Designing a small helical binder for a cyanobacterial secretion chaperone

A site that mixes oily and polar side chains poses a chemical problem: a binder has to shield the nonpolar surface from water without stranding nearby charges and hydrogen-bonding groups. The target here, a type III secretion system chaperone from Cyanophyceae, offered such a mixture across its helices, strands and loops. The binder was a 63-residue miniprotein. Every structure and binding effect described below was predicted by computation, and none was measured.

Target sequence: MLKDDVNAGLAAISKPDNSSKLILNESGGCTISLPFPPSIVKLSGGQLQVEIRMAKTGEFFTLLSPLAAVHGQLSREFLDALLHRQFYAEQVSSLSFAIAVVGDSDLLVAVHHWMLDAIAPEEFKRLFQKFISAVLSALPEINNMASSEISLAPIHSEQNY

Starting binder sequence: SNEEIFQEFLDRLGDEFFEFVDEFAESKGLSFIEFFDEYKFSDEFVDFLVEEHPDAVEDLLNR

Structure prediction before any mutation:
């Protein structure tokens, strides 16, 4: 079962004694929060959140990281810059950007999909690290773009419902 | 600062940097998450990089 491979990968990145057990829930999801300097992860207050979602069919899993809250409509200038960054990110790191709907709110997210037929437990940690690297490498430009974008706001912990 | 060093290594080395992280974490008996909680900006991790990966440190400093 490929779900067991993802759970083995989650165990490999967590504490050995399972005091902070990381496992996919019944919906195939898990959320991990990693502390970083607020100067790097500005729009989520120094907490880089990574959500893992396994497809119900078991064909792929998704890594997703919310980057900012979206209130209202993003400017044409921001969207143009984001699309240019996305082309670069896909050439270097296979990272995509999207707007995710969460309840009545929108989030700017970074996303990457992996086919589960290429996933062994030892490979999961490397893939997770690659995603984090790609997100962190994109954040300086995203932060700079967001500094002049009135529709982007910091993510509060309450927005993670 | 150690935060700037961390970011520069991550930006320059990508996957290779996480190999260094894994080496350090194994030597201390840490998980990847424990590394991020306690050690990623520590002088101990910077000293590890200098001692065990001097070529990578030198490449970073000679940009």
């Amino acid at each position: 079962m490929l779900k067991d491979d993802v759970n083995a990968g989650l165990a490999a990145i967590s504490k050995p004694d399972n005091s902070s057990k990381l496992i996919l829930n019944e919906s195939g999801g898990c959320t991990i929060s990693l502390p970083f300097p607020p100067s790097i992860v500005k729009l989520s207050g120094g907490q880089l959140q990574v959500e893992i979602r396994m497809a119900k069919t078991g064909e792929f899993f998704t890594l997703l990281s919310p980057l900012a809250a979206v209130h209202g409509q993003l400017s044409r200038e921001f969207l143009d810059a984001l699309l240019h960054r996305q082309f670069y990110a896909e050439q270097v790191s296979s990272l995509s950007f999207a707007i995710a709907v969460v309840g009545d709110s929108d989030l700017l997210v970074a996303v990457h999909h992996w086919m589960l037929d290429a996933i062994a437990p030892e490979e999961f940690k490397r893939l997770f690290q690659k995603f984090i690297s790609a997100v962190l490498s994109a954040l300086p430009e995203i932060n700079n773009m967001a500094s002049s974008e009135i529709s982007l706001a910091p993510i509060h912990s309450e927005q993670n419902y | 600062s150690n935060e700037e060093i961390f970011q520069e290594f991550l930006d320059r080395l990508g996957d290779e940097f996480f190999e260094f992280v894994d080496e350090f974490a194994e030597s201390k008996g840490l998980s990847f998450i424990e590394f991020f909680d306690e050690y990623k900006f520590s002088d101990e991790f910077v000293d590890f990089l200098v001692e065990e990966h001097p070529d990578a440190v030198e490449d970073l400093l000679n940009r």

The starting design had no reliably predicted position on the target. Each candidate was made from the best design so far and compared with it, and all replacements were in the binder.

Candidate 1. D22N, in helix 2, left predicted binding about the same. It exchanged a negative charge for a neutral amide of similar size. Neither version docked convincingly, so there were no contacts to compare, and the starting design was retained.

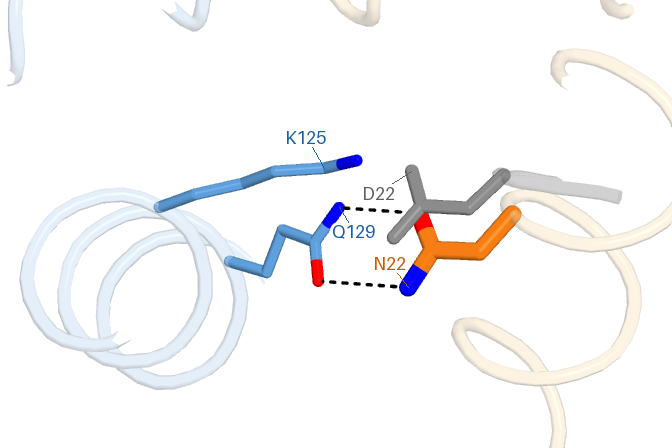
D22N near target K125 and Q129, with the old side chain in gray, the new one in orange and target residues in blue. In every panel, a dashed line is a polar contact in that particular model; the text goes by what most predictions agree on, which may be fewer bonds.

Candidate 2. F32R and I33L, both in helix 3, made a poorer predicted binder and were dropped. One put a positive charge in place of an aromatic ring, and the other moved a side-chain branch. With the docking still uncertain, no contact could explain the loss.

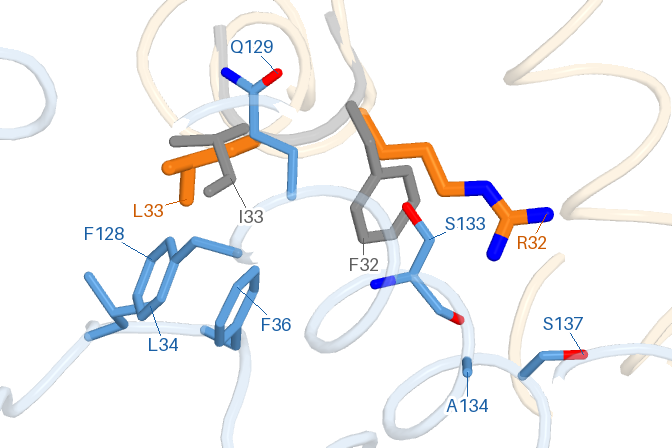
F32R and I33L with target L34, F36, F128, Q129 and S133, the old binder overlaid on the new pose.

Candidate 3. E3Y had essentially no predicted effect. An aromatic ring in place of an acid in helix 1 did not settle the binder onto the target, and it was not kept.

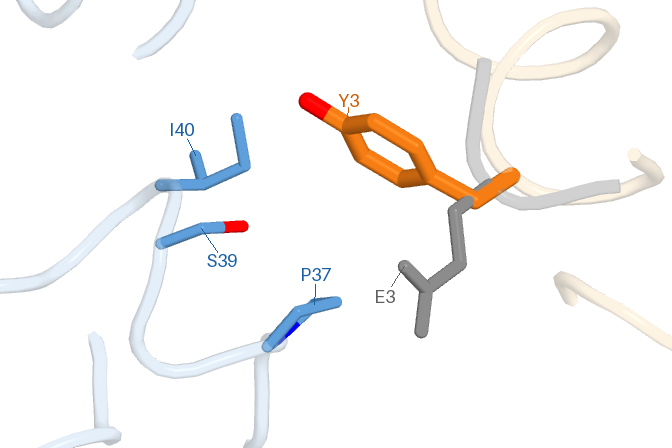
E3Y with target P37, S39 and I40.

Candidate 4. E3F and F41A together were predicted to be about neutral. Contacts could now be assigned: F3 lay against target F36, P37 and I40, while A41 in helix 4 made no lasting contact. The starting design nevertheless remained the best design so far.

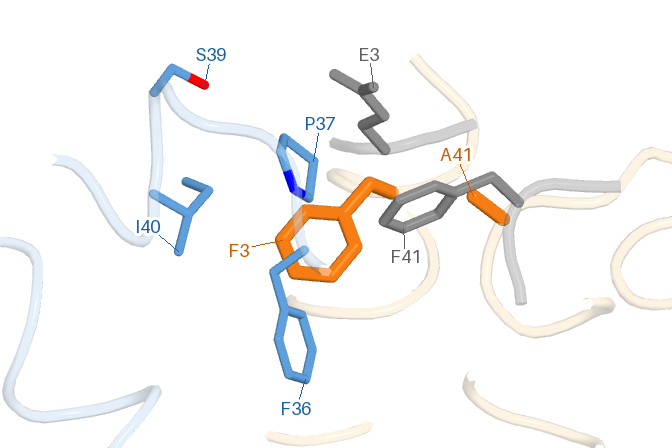
E3F and F41A with target F36, P37, S39 and I40.

Candidate 5. F6Y and D15M gave a better predicted binder, and both were carried forward. Where the starting design had no dependable placement, Y6 in helix 1 now rested on target P37, and M15 in helix 2 lay along target Q129, K130 and S133. Aromatic rings stack well on proline, and methionine can cover the carbon-rich stems of polar side chains. Either replacement could have contributed.

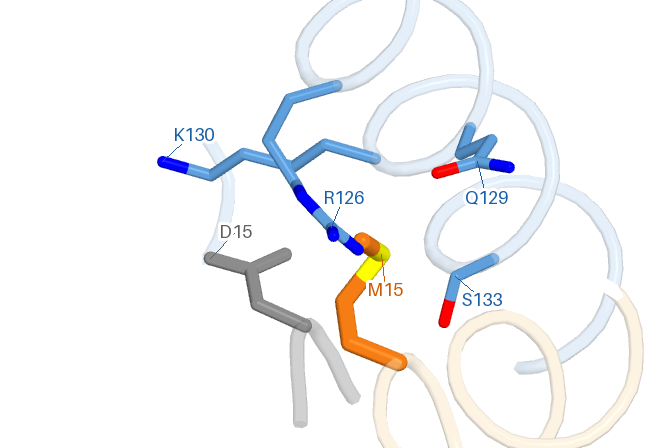
D15M with target R126, Q129, K130 and S133.

Candidate 6. F18L, in helix 2, was expected to hurt severely. F18 had fitted against target F36, Q129, I132 and S133, whereas with leucine the binder lost its defined placement. Leucine is also hydrophobic, so the position probably needed the size or flat face of the ring. F18 stayed.

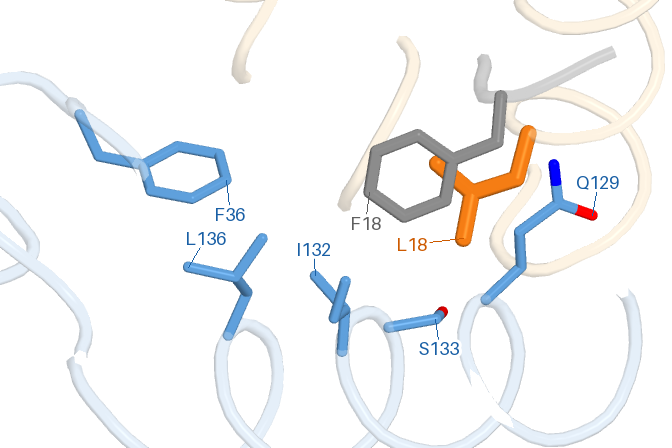
F18L with target F36, Q129, I132, S133 and L136.

Candidate 7. For G14E, F32V and F41M, the predicted effect was strongly negative. Binder G14, in a loop, had only grazed target S133; F32 had pressed against target I13, F128 and Q129; and F41 had met target F36 and P37. Afterward, no reliable docking remained. Losing either ring or crowding the glycine's position could have been responsible, and all three replacements were discarded.

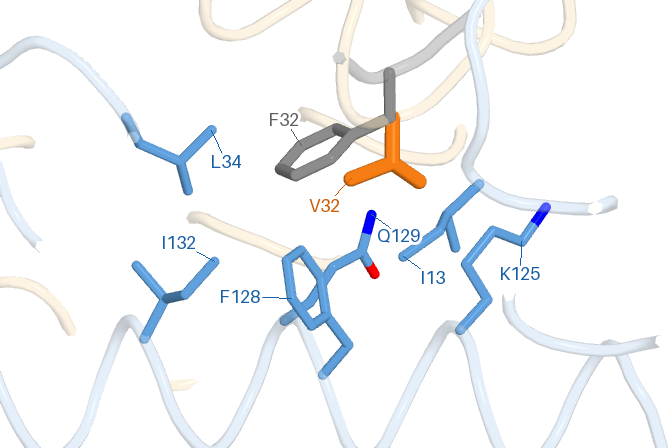
F32V with target I13, L34, K125, F128, Q129 and I132.

Candidate 8. D11L, in helix 1, was expected to help and joined the best design so far. Aspartate had hardly reached target I40, but leucine packed against it. The gain plausibly came from covering a hydrophobic side chain with a nonpolar partner in place of a short, charged one.

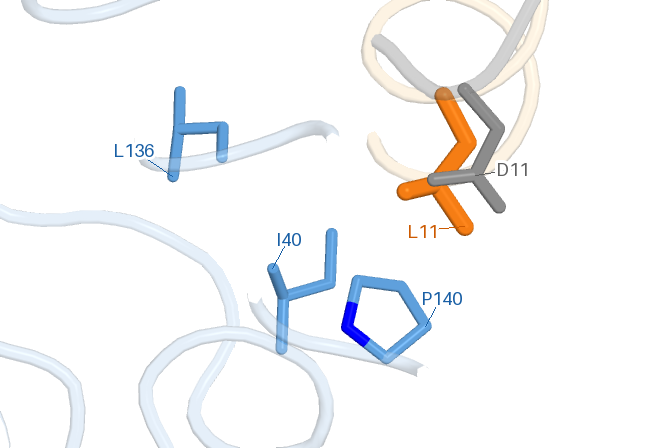
D11L with target I40, L136 and P140.

Candidate 9. L11D and M15D restored two original aspartates and produced a poorer predicted binder. Position 11 again only brushed target I40. M15 had spread over target R126, Q129, K130 and S133; D15 lost that packing, although it kept a backbone hydrogen bond to S133 and added another hydrogen bond there. The new bond apparently could not repay the packing lost at the two positions, so L11 and M15 were retained.

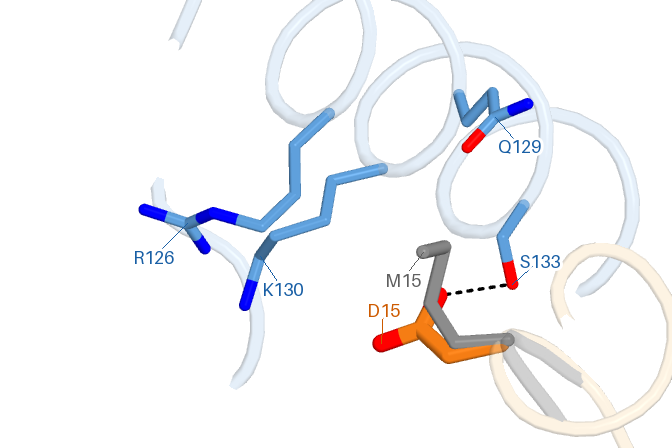
M15D with target R126, Q129, K130 and S133.

Candidate 10. D37E, in helix 3, made little difference to predicted binding and was set aside. Neither acid engaged the target consistently. Elsewhere, binder Q7 lost its contact with target P37 at no evident cost.

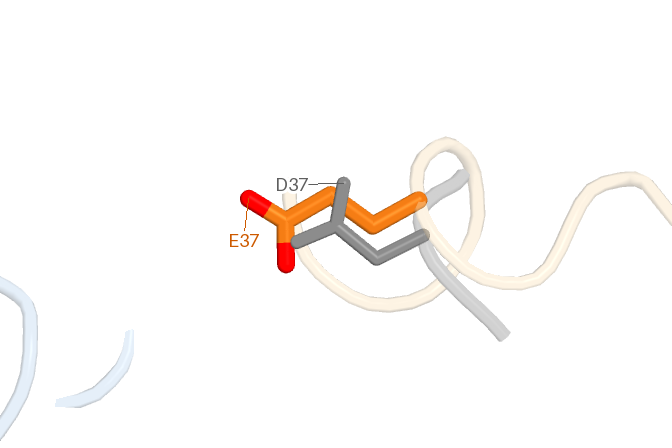
D37E, with no target residue near enough to draw.

Candidate 11. With Q7E, L11K and K40Q, predicted binding was roughly unchanged. Like Q7, E7 touched target P37 and I40 and hydrogen-bonded to S39. K11 still lay against target I40, suggesting that lysine's long carbon stem could stand in for leucine where aspartate fell short. Position 40 in helix 4 traded packing on target P35 for a hydrogen bond to its backbone. None was adopted.

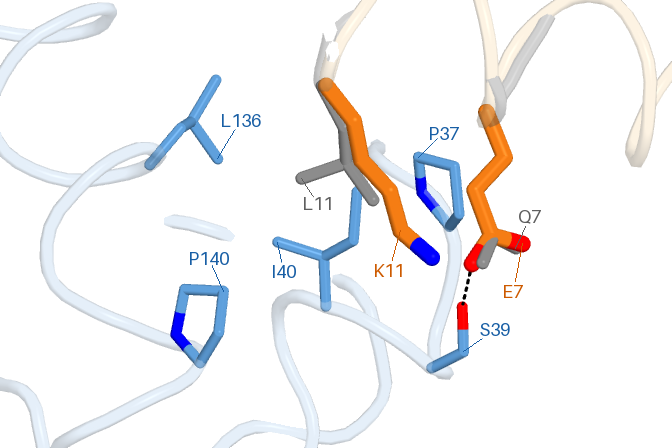
Q7E and L11K with target P37, S39, I40, L136 and P140.

Candidate 12. Q7V alone had a neutral predicted effect and was not kept. Valine preserved the helix 1 contacts with target P37 and I40 but gave up the hydrogen bond to S39, which therefore seemed dispensable.

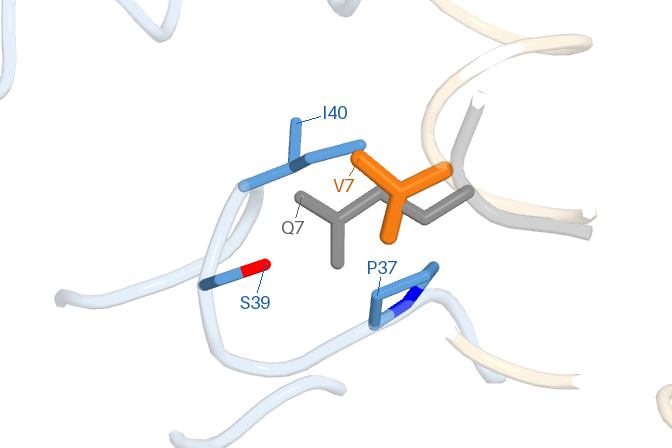
Q7V with target P37, S39 and I40.

Candidate 13. Combining Q7V, F9V and E19D yielded a better predicted binder, which became the best design so far. V7 again kept the packing and lost the hydrogen bond. Position 9 in helix 1 had no persistent target contact with either residue, and D19 in helix 2 maintained E19's salt bridge to target R126. Target F36 gained binder F41 as a neighbor and lost F18. Since Q7V alone had been neutral, the gain presumably required at least one of the other replacements, but the contacts did not show which.

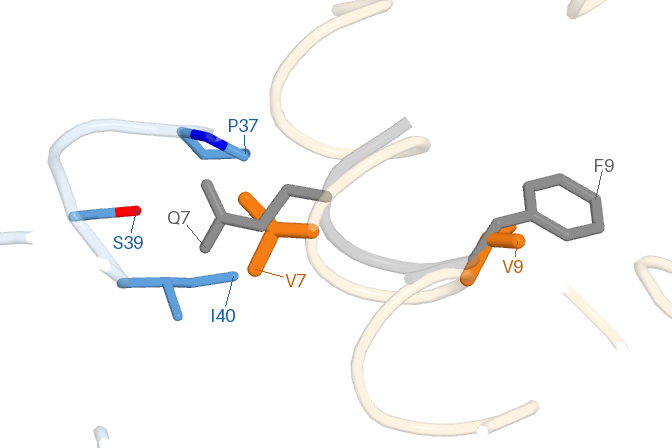
Q7V and F9V with target P37, S39 and I40.

Candidate 14. A56M, in helix 5, was expected neither to help nor to hurt, and alanine stayed. Neither side chain held a contact with the target, although binder M15 stopped packing against target S133.

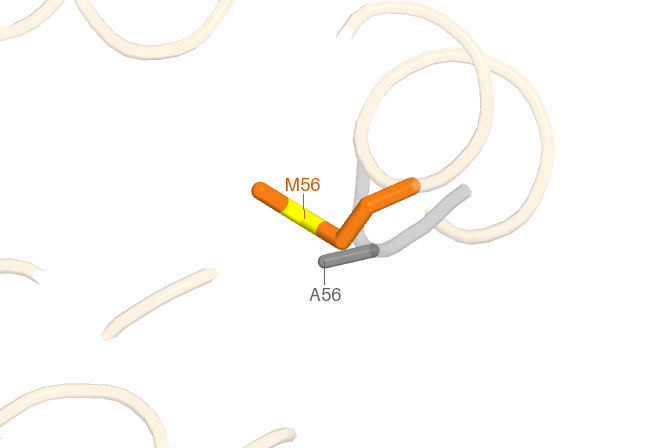
A56M, with no target residue close enough to show.

Candidate 15. The predicted effect of M15W was negative. Methionine had packed along target R126, Q129, K130 and S133; tryptophan kept R126 and K130 but lost Q129 and met S133 through a backbone hydrogen bond. New contacts of binder E3 with target P37 and binder F18 with target F36 did not compensate. A flexible chain probably followed this surface better than a rigid double ring, and M15 was kept.

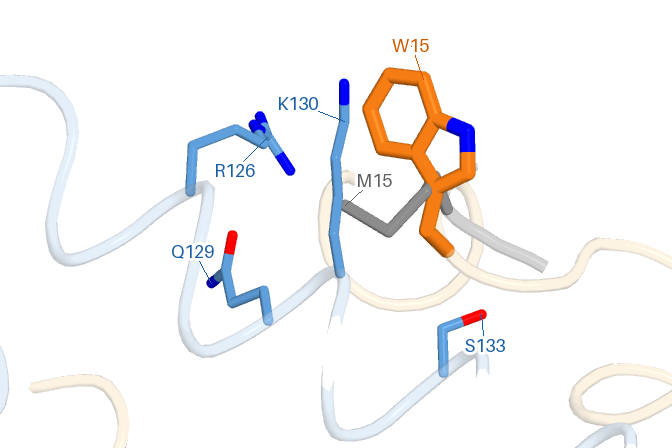
M15W with target R126, Q129, K130 and S133.

Candidate 16. F32W, E34D and F36H, all in helix 3, made a much poorer predicted binder and were rejected. W32 added target K125 and I132 to the neighbors of F32, and D34 stayed against target K15. Binder F36 had covered target L34, P35 and F36, but the more polar histidine reached only L34. Other contacts shifted too: binder E3, Y6 and L10 gained target P37, F36 and S133 respectively, while binder L10, L11 and M15 lost target F36, I40 and S133. An oversized ring at 32 or weaker cover at 36 may have disturbed the fit, but the effects could not be separated.

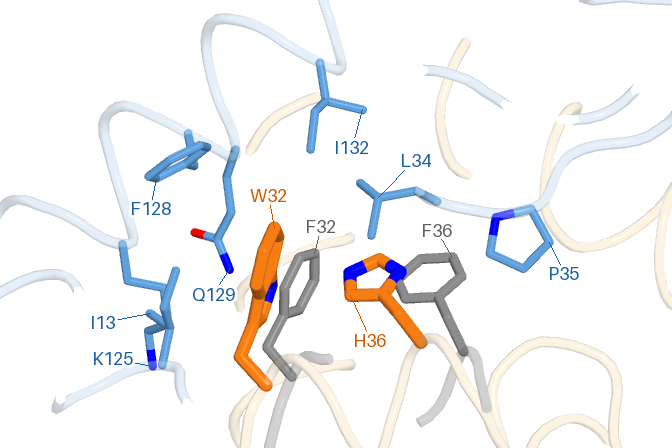
F32W and F36H with target I13, L34, P35, K125, F128, Q129 and I132.

Candidate 17. Y39P, in helix 4, had a positive predicted effect and was kept. Neither residue made a sustained target contact, and binder M15, K40 and F41 lost their packing on target S133, P35 and F36 respectively. The contacts did not explain the gain, though proline's restricted backbone may have favored a useful local shape.

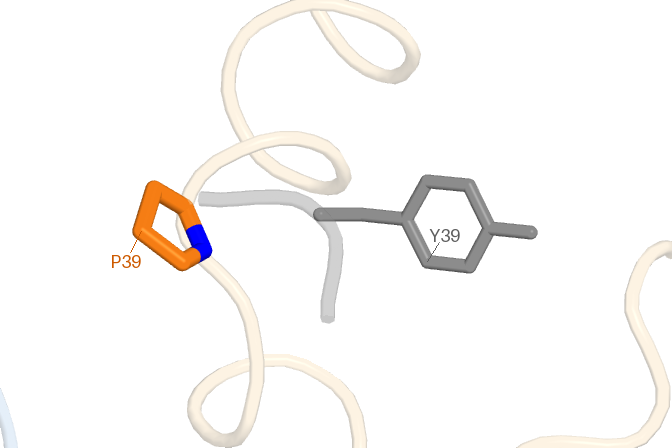
Y39P with the old binder overlaid on the new pose and no target residue within drawing range.

Candidate 17 was the best design overall, a far better predicted binder than the start, with a confidently modelled interface. It carried F6Y, Q7V, F9V, D11L, D15M, E19D and Y39P.

Final binder sequence: SNEEIYVEVLLRLGMEFFDFVDEFAESKGLSFIEFFDEPKFSDEFVDFLVEEHPDAVEDLLNR

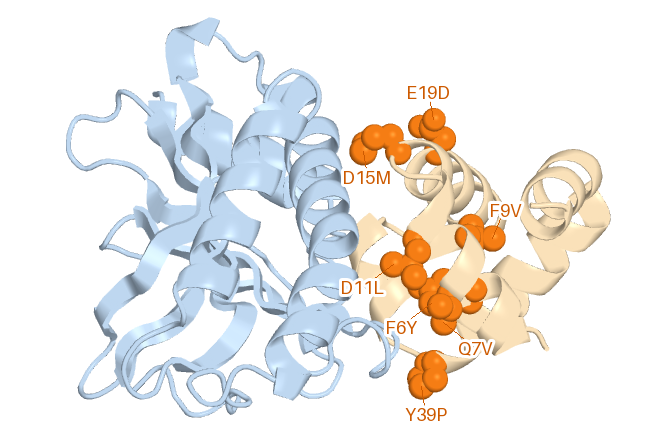
The final complex, with the target in pale blue, the binder in pale orange and side chains that differ from the start as orange spheres.

For this target, the predictions favored broad nonpolar packing supported by a few polar links. In helix 1, binder Y6, V7, L10 and L11 together covered target F36, P37, I40, L136 and P140. Position 7 accepted varied chemistry, while position 11 did best with enough carbon chain to reach I40.

In helix 2, the predictions favored flexible methionine at 15, along target R126, Q129 and K130, and phenylalanine at 18, against target Q129, I132 and S133. Binder D19 and D22 formed salt bridges with target R126 and K125, and D22 also hydrogen-bonded to Q129, although the value of these links was not established.

In helix 3, binder F32 lay against target I13, F128 and Q129, and binder F36 against target L34, P35 and F36. Every candidate that altered either was a poorer predicted binder, though always with other replacements present. Binder I33 packed against target I13, S14 and L22 and formed a backbone hydrogen bond with I13, while binder S31 and E34 met target S14 and K15.

Away from the contacts, the predictions favored proline at 39. They argued against aspartate at 11, tryptophan at 15 and leucine at 18, and against assuming that an extra contact or hydrogen bond means a better fit.